Side-chain substitutions in a nanobody directed at a RelE/ParE family toxin

The target is a bacterial RelE/ParE family toxin from a type II toxin-antitoxin system. The site is a largely helical face that mixes hydrophobic and charged side chains, with a strand at its edge. All structures and binding effects described here are computed, and none has been tested experimentally.

Target sequence: MRIVFRARALRHLREIEHHIDQDNPKAAARVIVRLESAINTLADHPFSAPAGTVRGTRQLTVSGSRYLVVYLVGDDEVTILAVLHAARHIRS

Starting nanobody: QVQLVESGGGLVQAEGSLRLSCLVSGDTISLYSVGWYRQAPGKQREFVARIFPQGATDYADSVRGRFTISKDNSKKTLYLQMGSLQPEDTAVYYCRLLASDSYWGQGTQVTVSS

A model of the two together, with the target as the first chain:
Amino acid sequence: MRIVFRARALRHLREIEHHIDQDNPKAAARVIVRLESAINTLADHPFSAPAGTVRGTRQLTVSGSRYLVVYLVGDDEVTILAVLHAARHIRS
Amino acid sequence: QVQLVESGGGLVQAEGSLRLSCLVSGDTISLYSVGWYRQAPGKQREFVARIFPQGATDYADSVRGRFTISKDNSKKTLYLQMGSLQPEDTAVYYCRLLASDSYWGQGTQVTVSS
């Protein structure tokens, strides 16, 4: 399936990268690669994560990080809605 | 190690266009996010655009609609097509690849005259 990002999800990724990059550019690279790798698995395994708190969404916890990915499964695409810090942004 | 080499910068009049290129060593451009950042004198380096391995793109609000990021995996090259250039776009432009480490090019100067 094709991966599509909503504007909000793209902004979250920029904010995550920027926040970490200020102190540790290598860590920023590793976190972004981990998030992208987890998101890419949804192309082949769109139903592997449990249902999210909002009806129709799913929430993927990204192993080795404190982030989760909120997404929808459509007919031909997976839409990434948000990338949230698990402790701070679980609901939105 | 990954090496990135930018080219295509120069002096251009306001409302003009430029295309930047970034040659990325190895087969890494197809595997990782690659993008453009810029730094104007006296300012922090800021995000401009990114293209993800699967082809999705993202842009800073200040350039959306005016700049287009693209890549050619077979040529190992990242592009930034810049249109409707304004003096505030004047900066050194850097390409960046995010892999096991953060890799930067040397930068290419873009100067937009009024």
């Amino acid at each position: 399936m094709r991966i599509v990002f909503r504007a909000r999800a793209l902004r979250h990724l920029r904010e995550i990268e920027h926040h970490i990059d200020q102190d540790n550019p290598k860590a920023a690279a590793r976190v972004i690669v981990r998030l992208e790798s987890a998101i890419n698995t949804l192309a082949d395994h769109p139903f592997s994560a449990p249902a999210g708190t909002v009806r129709g969404t799913r929430q993927l916890t990204v192993s080795g990080s404190r982030y989760l990915v909120v997404y929808l499964v459509g007919d031909d695409e997976v839409t990434i809605l948000a990338v949230l810090h698990a402790a701070r942004h679980i609901r939105s | 190690q990954v090496q990135l080499v930018e080219s295509g910068g120069g002096l251009v009049q306001a409302e003009g266009s430029l295309r930047l290129s970034c040659l990325v060593s190895g087969d890494t451009i197809s595997l990782y996010s690659v993008g453009w950042y810029r730094q104007a004198p006296g300012k922090q380096r800021e995000f401009v655009a990114r293209i993800f391995p699967q082809g999705a793109t993202d842009y800073a609000d200040s350039v959306r609609g005016r700049f287009t990021i693209s890549k050619d995996n077979s040529k190992k090259t990242l592009y930034l097509q810049m249109g409707s250039l304004q003096p505030e776009d004047t900066a050194v432009y850097y390409c960046r690849l995010l892999a096991s480490d953060s890799y930067w090019g040397q930068g290419t100067q873009v100067t937009v005259s009024s």

Numbering runs sequentially along each chain rather than following an antibody scheme. Each mutant is compared with the parent, the best design so far. Substituted residues belong to the nanobody, and the partners they touch belong to the toxin.

The first mutant, p.Ala99Ser, alters a CDR3 alanine that grazes the toxin's Ala29, Arg30 and Val33. It is predicted to reduce affinity. Serine makes the same faint contacts, but the nanobody's Leu98 loses toxin Ile32, suggesting that a polar group here unsettles neighbouring packing.

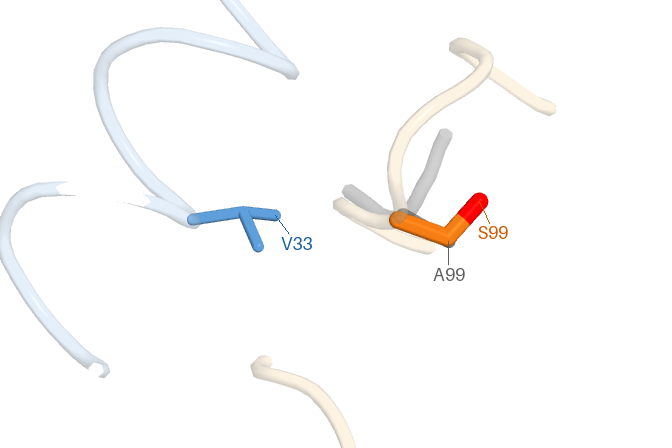
The p.Ala99Ser substitution beside toxin Val33, with the old side chain gray, the new one orange and the target blue. Each close-up shows one of several predicted models, with close polar atoms joined by dashes; the discussion ignores those that don't recur across predictions.

The next combines p.Thr28Asp, p.Phe52Tyr and p.Gln54Leu. Thr28 in CDR1 has no stable partner; in CDR2, Phe52 rests on Phe5, Leu10, Leu13 and Glu36, while Gln54 skims Ile3, Phe5 and Asn40. Together, the substitutions greatly weaken modelled binding. Asp28 remains unengaged, Tyr52 lacks the Phe5 contact and Leu54 meets Ile3 and Asn40, but no single change can be blamed.

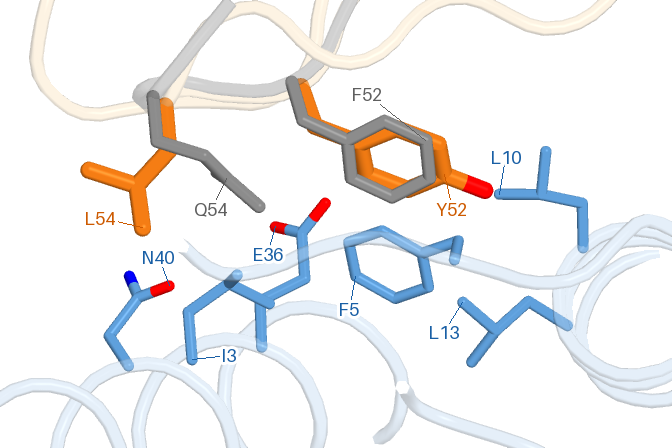
The p.Phe52Tyr and p.Gln54Leu substitutions with toxin Ile3, Phe5, Leu10, Leu13, Glu36 and Asn40.

In p.Asp58Glu, the CDR2 aspartate that lies against Leu10 and forms a salt bridge with Arg14 is lengthened. The model suggests that this severely hinders recognition. Glutamate cannot be placed with confidence, so the cause is uncertain, although retaining the charge is evidently insufficient.

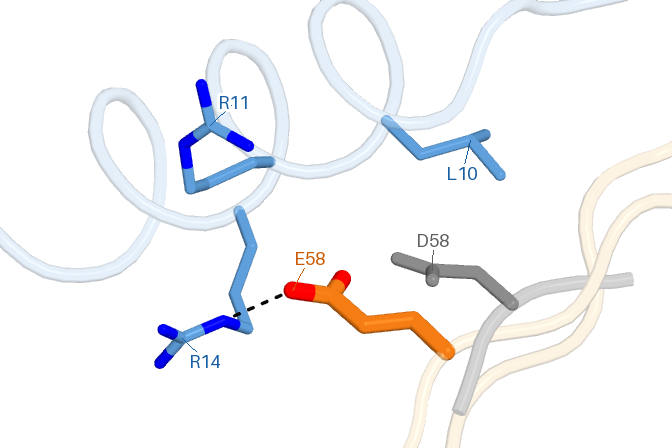
The p.Asp58Glu substitution with toxin Leu10, Arg11 and Arg14.

The p.Leu98Arg mutant replaces a CDR3 leucine nestled against Ala29 and Ile32. According to the prediction, it binds worse than the parent. Arginine keeps Ile32 and forms salt bridges with Glu17 and Asp21, but loses Ala29. The nanobody's Arg96 already pairs with both acids, so the extra charge probably cannot repay the lost hydrophobic fit.

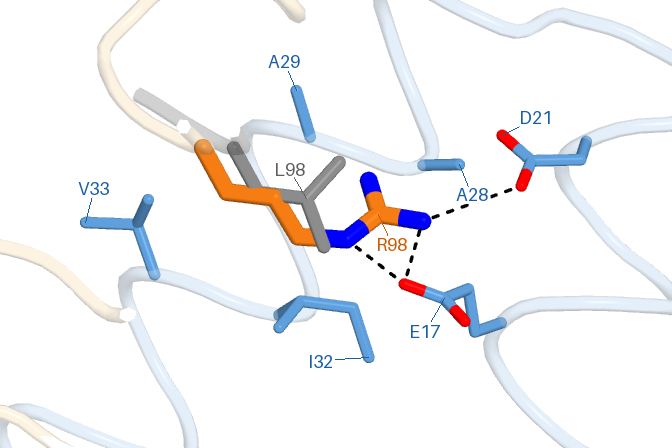
The p.Leu98Arg substitution with toxin Glu17, Asp21, Ala29 and Ile32.

With p.Ala99Asp, a charge replaces the alanine near Ala29, Arg30 and Val33. Its expected effect is to reduce binding. Aspartate only brushes Val33, and although the nanobody's Arg50 gains a salt bridge to toxin Glu36, its Tyr32, Leu98 and Asp101 all lose packing. As with serine, polarity seems poorly suited here.

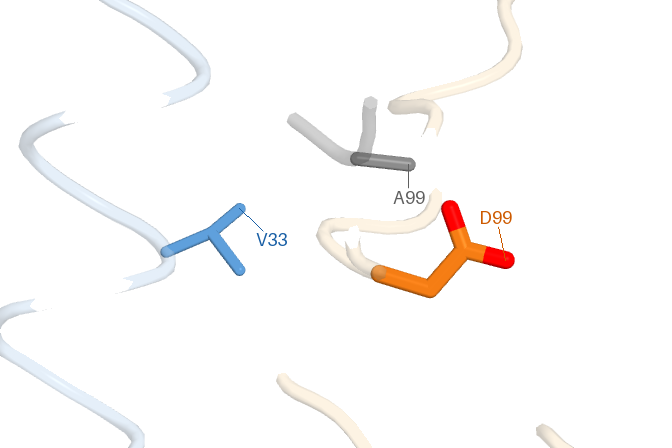
The p.Ala99Asp substitution beside toxin Val33.

The p.Gln54Tyr mutant puts a ring where glutamine lightly touches Ile3, Phe5 and Asn40. It is predicted to be strongly affinity-reducing. Tyrosine settles on Phe5 and Asn40, but the nanobody's Phe52 loses toxin Phe5 and its Tyr32 loses toxin Val33. The bulky ring may displace its neighbours.

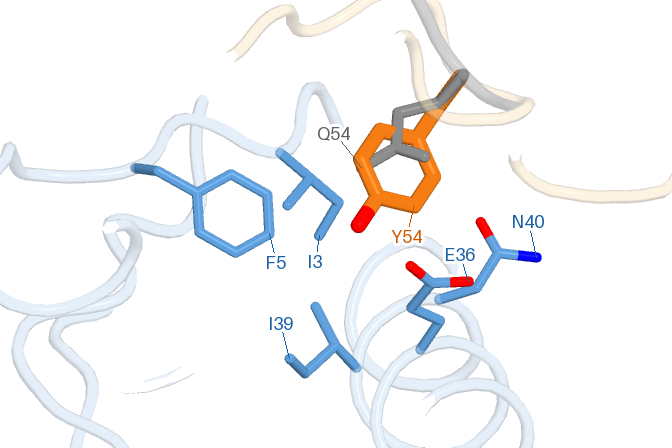
The p.Gln54Tyr substitution with toxin Ile3, Phe5, Glu36, Ile39 and Asn40.

Next, p.Pro53Ala removes a CDR2 proline that has only marginal contact with Glu36. This strengthens modelled binding, and the mutant becomes the parent. Ala53 makes a backbone hydrogen bond to Glu36, plausibly through the amide hydrogen that proline lacks. That gain appears to outweigh the nanobody's Phe52 slipping off toxin Phe5.

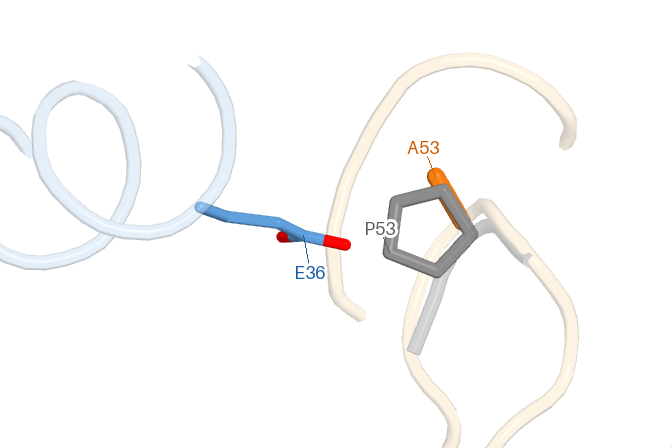
The p.Pro53Ala substitution beside toxin Glu36.

The p.Tyr59Asp mutant alters a CDR2 residue at the fringe of Arg14. The model suggests essentially no effect on recognition, and the parent stays. Aspartate is equally peripheral and forms no salt bridge, so this side chain probably contributes little.

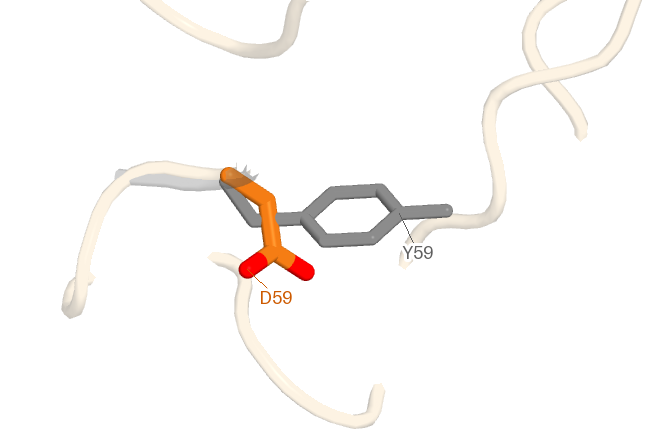
The p.Tyr59Asp substitution, with no toxin residue near enough to draw.

In p.Asp101Trp, the CDR3 aspartate lying against Lys26 becomes a large aromatic residue. The mutant is predicted to bind worse than the parent. Tryptophan still meets Lys26, but the nanobody's Leu98 and Ser102 lose toxin Ile32 and Pro25, respectively, and its Ser100 loses a backbone hydrogen bond to toxin Arg30. Both added bulk and lost charge may contribute.

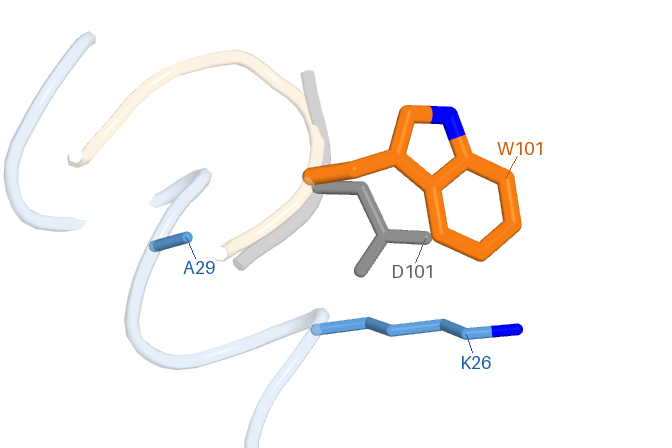
The p.Asp101Trp substitution with toxin Lys26 and Ala29.

Another mutant joins p.Phe52Tyr, p.Thr57Ile and p.Ser100Leu. Phe52 covers Leu10, Leu13 and Glu36, Thr57 in CDR2 grazes Leu10, and the Ser100 backbone bonds to Arg30. The computed effect on binding is negligible, and none is retained. Tyr52 additionally reaches Ile32, while Ile57 and Leu100 reproduce the old contacts. Opposing effects could be hidden within the combination.

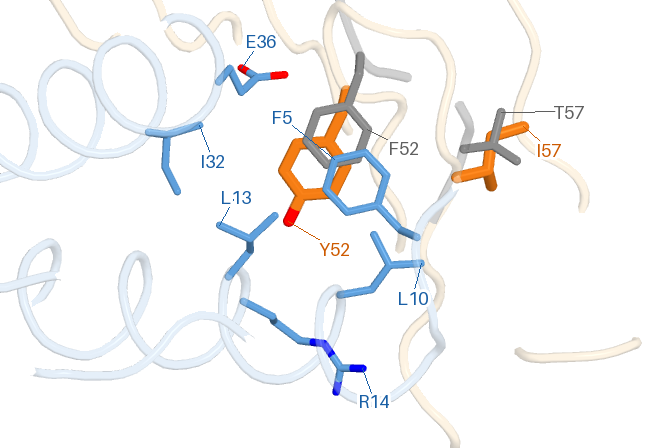
The p.Phe52Tyr and p.Thr57Ile substitutions with toxin Phe5, Leu10, Leu13, Arg14, Ile32 and Glu36.

The p.Asp58Ile mutant exchanges the acid touching Leu10 and paired with Arg14 for a branched hydrophobic residue. It is predicted to be affinity-neutral and is not carried forward. Isoleucine leans on Leu10 and Arg11, and the nanobody's Ala56 also reaches Leu10. Packing apparently substitutes for the salt bridge; given the glutamate result, shape may matter more than charge.

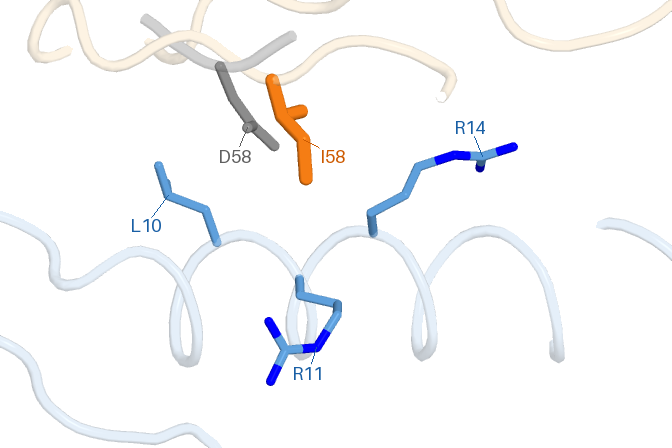
The p.Asp58Ile substitution with toxin Leu10, Arg11 and Arg14.

Now p.Gln54Leu is tried alone, replacing a glutamine loosely adjacent to Ile3, Phe5, Glu36 and Asn40. It strengthens computed binding and gives the new parent. Leucine fits against Phe5, Glu36, Ile39 and Asn40 and makes a backbone hydrogen bond to Glu36, while the backbone of the nanobody's Tyr59 bonds to toxin Arg14. A medium-sized hydrophobic residue seems to suit this patch. Its earlier showing may reflect the accompanying substitutions or the proline then at position 53.

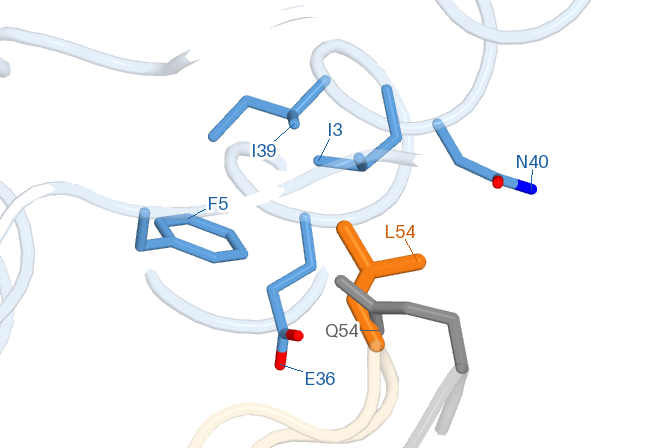
The p.Gln54Leu substitution with toxin Ile3, Phe5, Glu36, Ile39 and Asn40.

In p.Ser100Pro, proline replaces the CDR3 serine whose backbone bonds to Arg30. The model suggests a large loss of recognition. The bond disappears, leaving glancing contacts with Lys26, Arg30 and Val33. Since leucine preserved that bond, proline's constrained backbone and missing amide hydrogen are the likely causes.

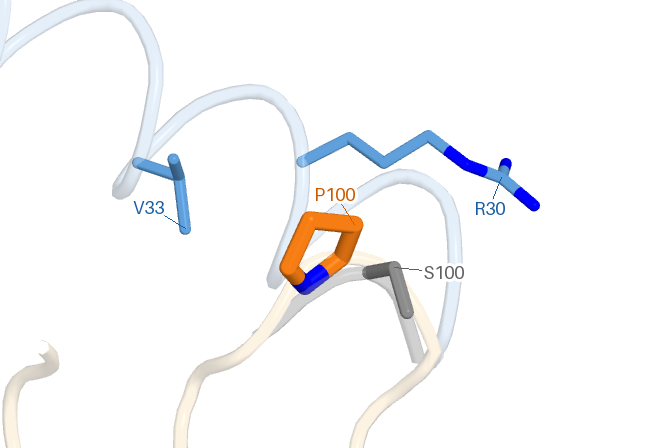
The p.Ser100Pro substitution with toxin Arg30 and Val33.

The p.Asp101Gly mutant removes the side chain resting on Lys26. According to the prediction, it binds less well than the parent. Glycine only skirts Lys26 and Ala29 and, like tryptophan, gives up a negative charge near the lysine, which may explain the loss.

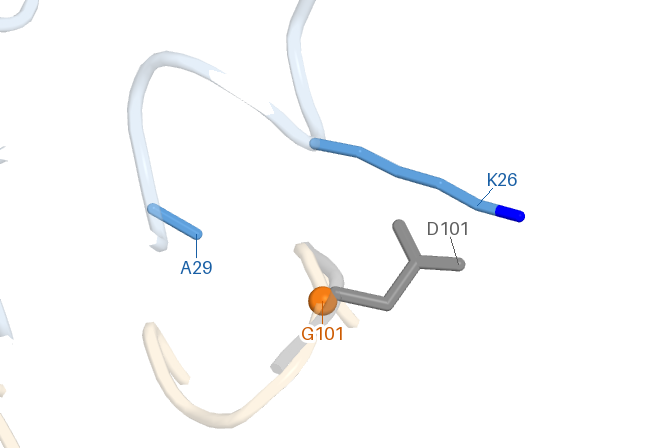
The p.Asp101Gly substitution with toxin Lys26 and Ala29.

The same p.Asp101Gly is then combined with p.Ser33Ala and p.Phe52Tyr. In the parent, Asp101 touches Lys26, Ser33 in CDR1 hydrogen-bonds to Glu36, and Phe52 covers Leu10, Leu13 and Glu36. The expected effect is improved binding, and all three are carried forward. Ala33 sits lightly by Ile32 and Glu36, Tyr52 adds Ile32, and Gly101 remains peripheral. Because glycine alone was unfavourable, the benefit probably involves position 33, position 52 or both, but neither is isolated.

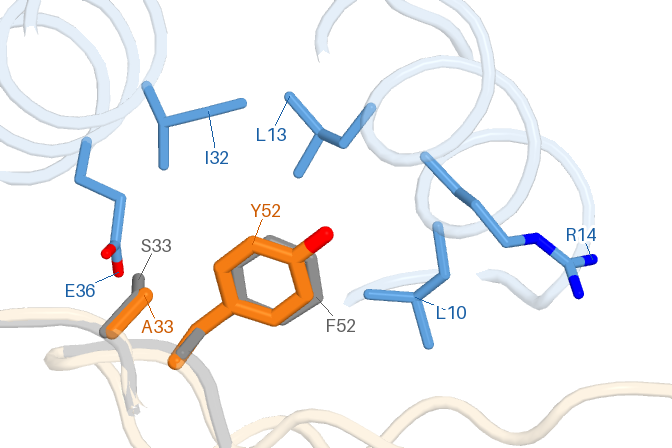
The p.Phe52Tyr and p.Ser33Ala substitutions with toxin Leu10, Leu13, Arg14, Ile32 and Glu36.

The p.Ala33Pro mutant alters the new alanine beside Ile32 and Glu36. It is predicted to be affinity-neutral, so alanine stays. Proline also grazes Val33, while the nanobody's Leu54 trades toxin Ile39 for Ile3 and its Tyr52 loses toxin Ile32. Either small nonpolar residue seems acceptable.

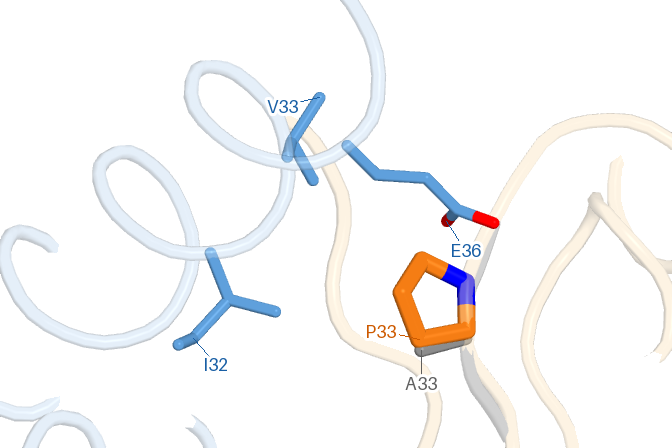
The p.Ala33Pro substitution with toxin Ile32, Val33 and Glu36.

In p.Arg50Lys, lysine replaces the CDR2 arginine paired with Glu17. This weakens modelled binding. The salt bridge survives, but the backbones of the nanobody's Tyr59 and Ser100 lose their bonds to toxin Arg14 and Arg30. Arginine's longer reach and broader charged group may hold both loops in better register.

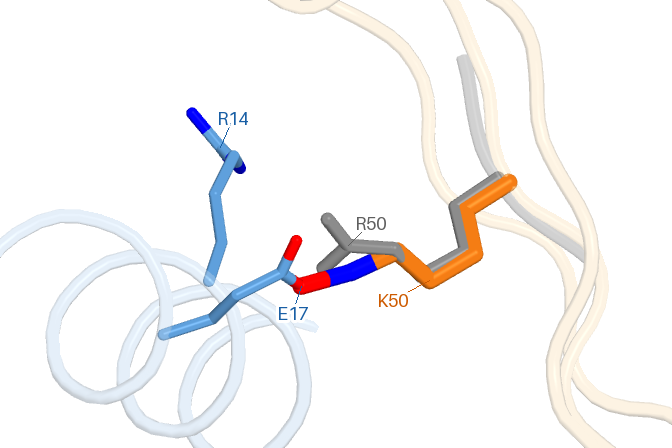
The p.Arg50Lys substitution with toxin Arg14 and Glu17.

The best design therefore carries p.Ser33Ala, p.Phe52Tyr, p.Pro53Ala, p.Gln54Leu and p.Asp101Gly. It is predicted to bind far better than the starting nanobody, with a confidently modelled interface.

Final nanobody: QVQLVESGGGLVQAEGSLRLSCLVSGDTISLYAVGWYRQAPGKQREFVARIYALGATDYADSVRGRFTISKDNSKKTLYLQMGSLQPEDTAVYYCRLLASGSYWGQGTQVTVSS

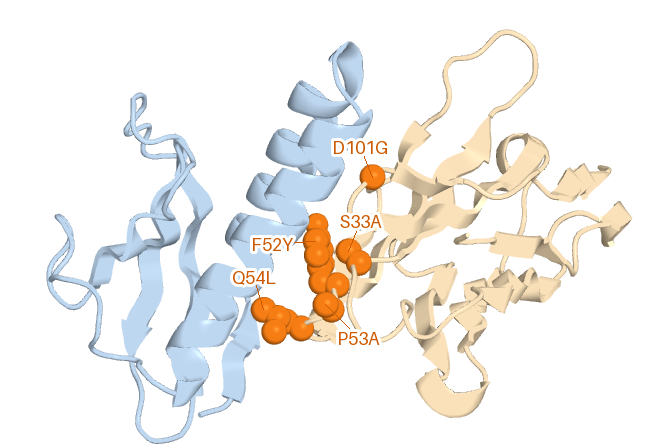
The final complex, with the toxin pale blue, the nanobody pale orange and side chains that differ from the start as orange spheres.

Against this toxin, the predictions favor a binder whose CDR2 covers the hydrophobic patch: an aromatic residue at 52 over toxin Leu10, Leu13 and Ile32, and leucine at 54 against toxin Phe5 and Ile39, with alanine at 53 letting the backbone bond to toxin Glu36. The toxin's Glu17 and Asp21 are met by the binder's Arg50, Arg96 and Tyr37, though only the first was varied. Binder position 58 accepts aspartate or isoleucine, and 33 a small side chain. In CDR3, the predictions favor leucine at 98, alanine at 99 and a backbone at 100 free to bond to toxin Arg30. They disfavor lysine at 50, tyrosine at 54, glutamate at 58, arginine at 98, polar residues at 99, proline at 53 or 100, and tryptophan at 101, where glycine is favored only together with the substitutions at 33 and 52.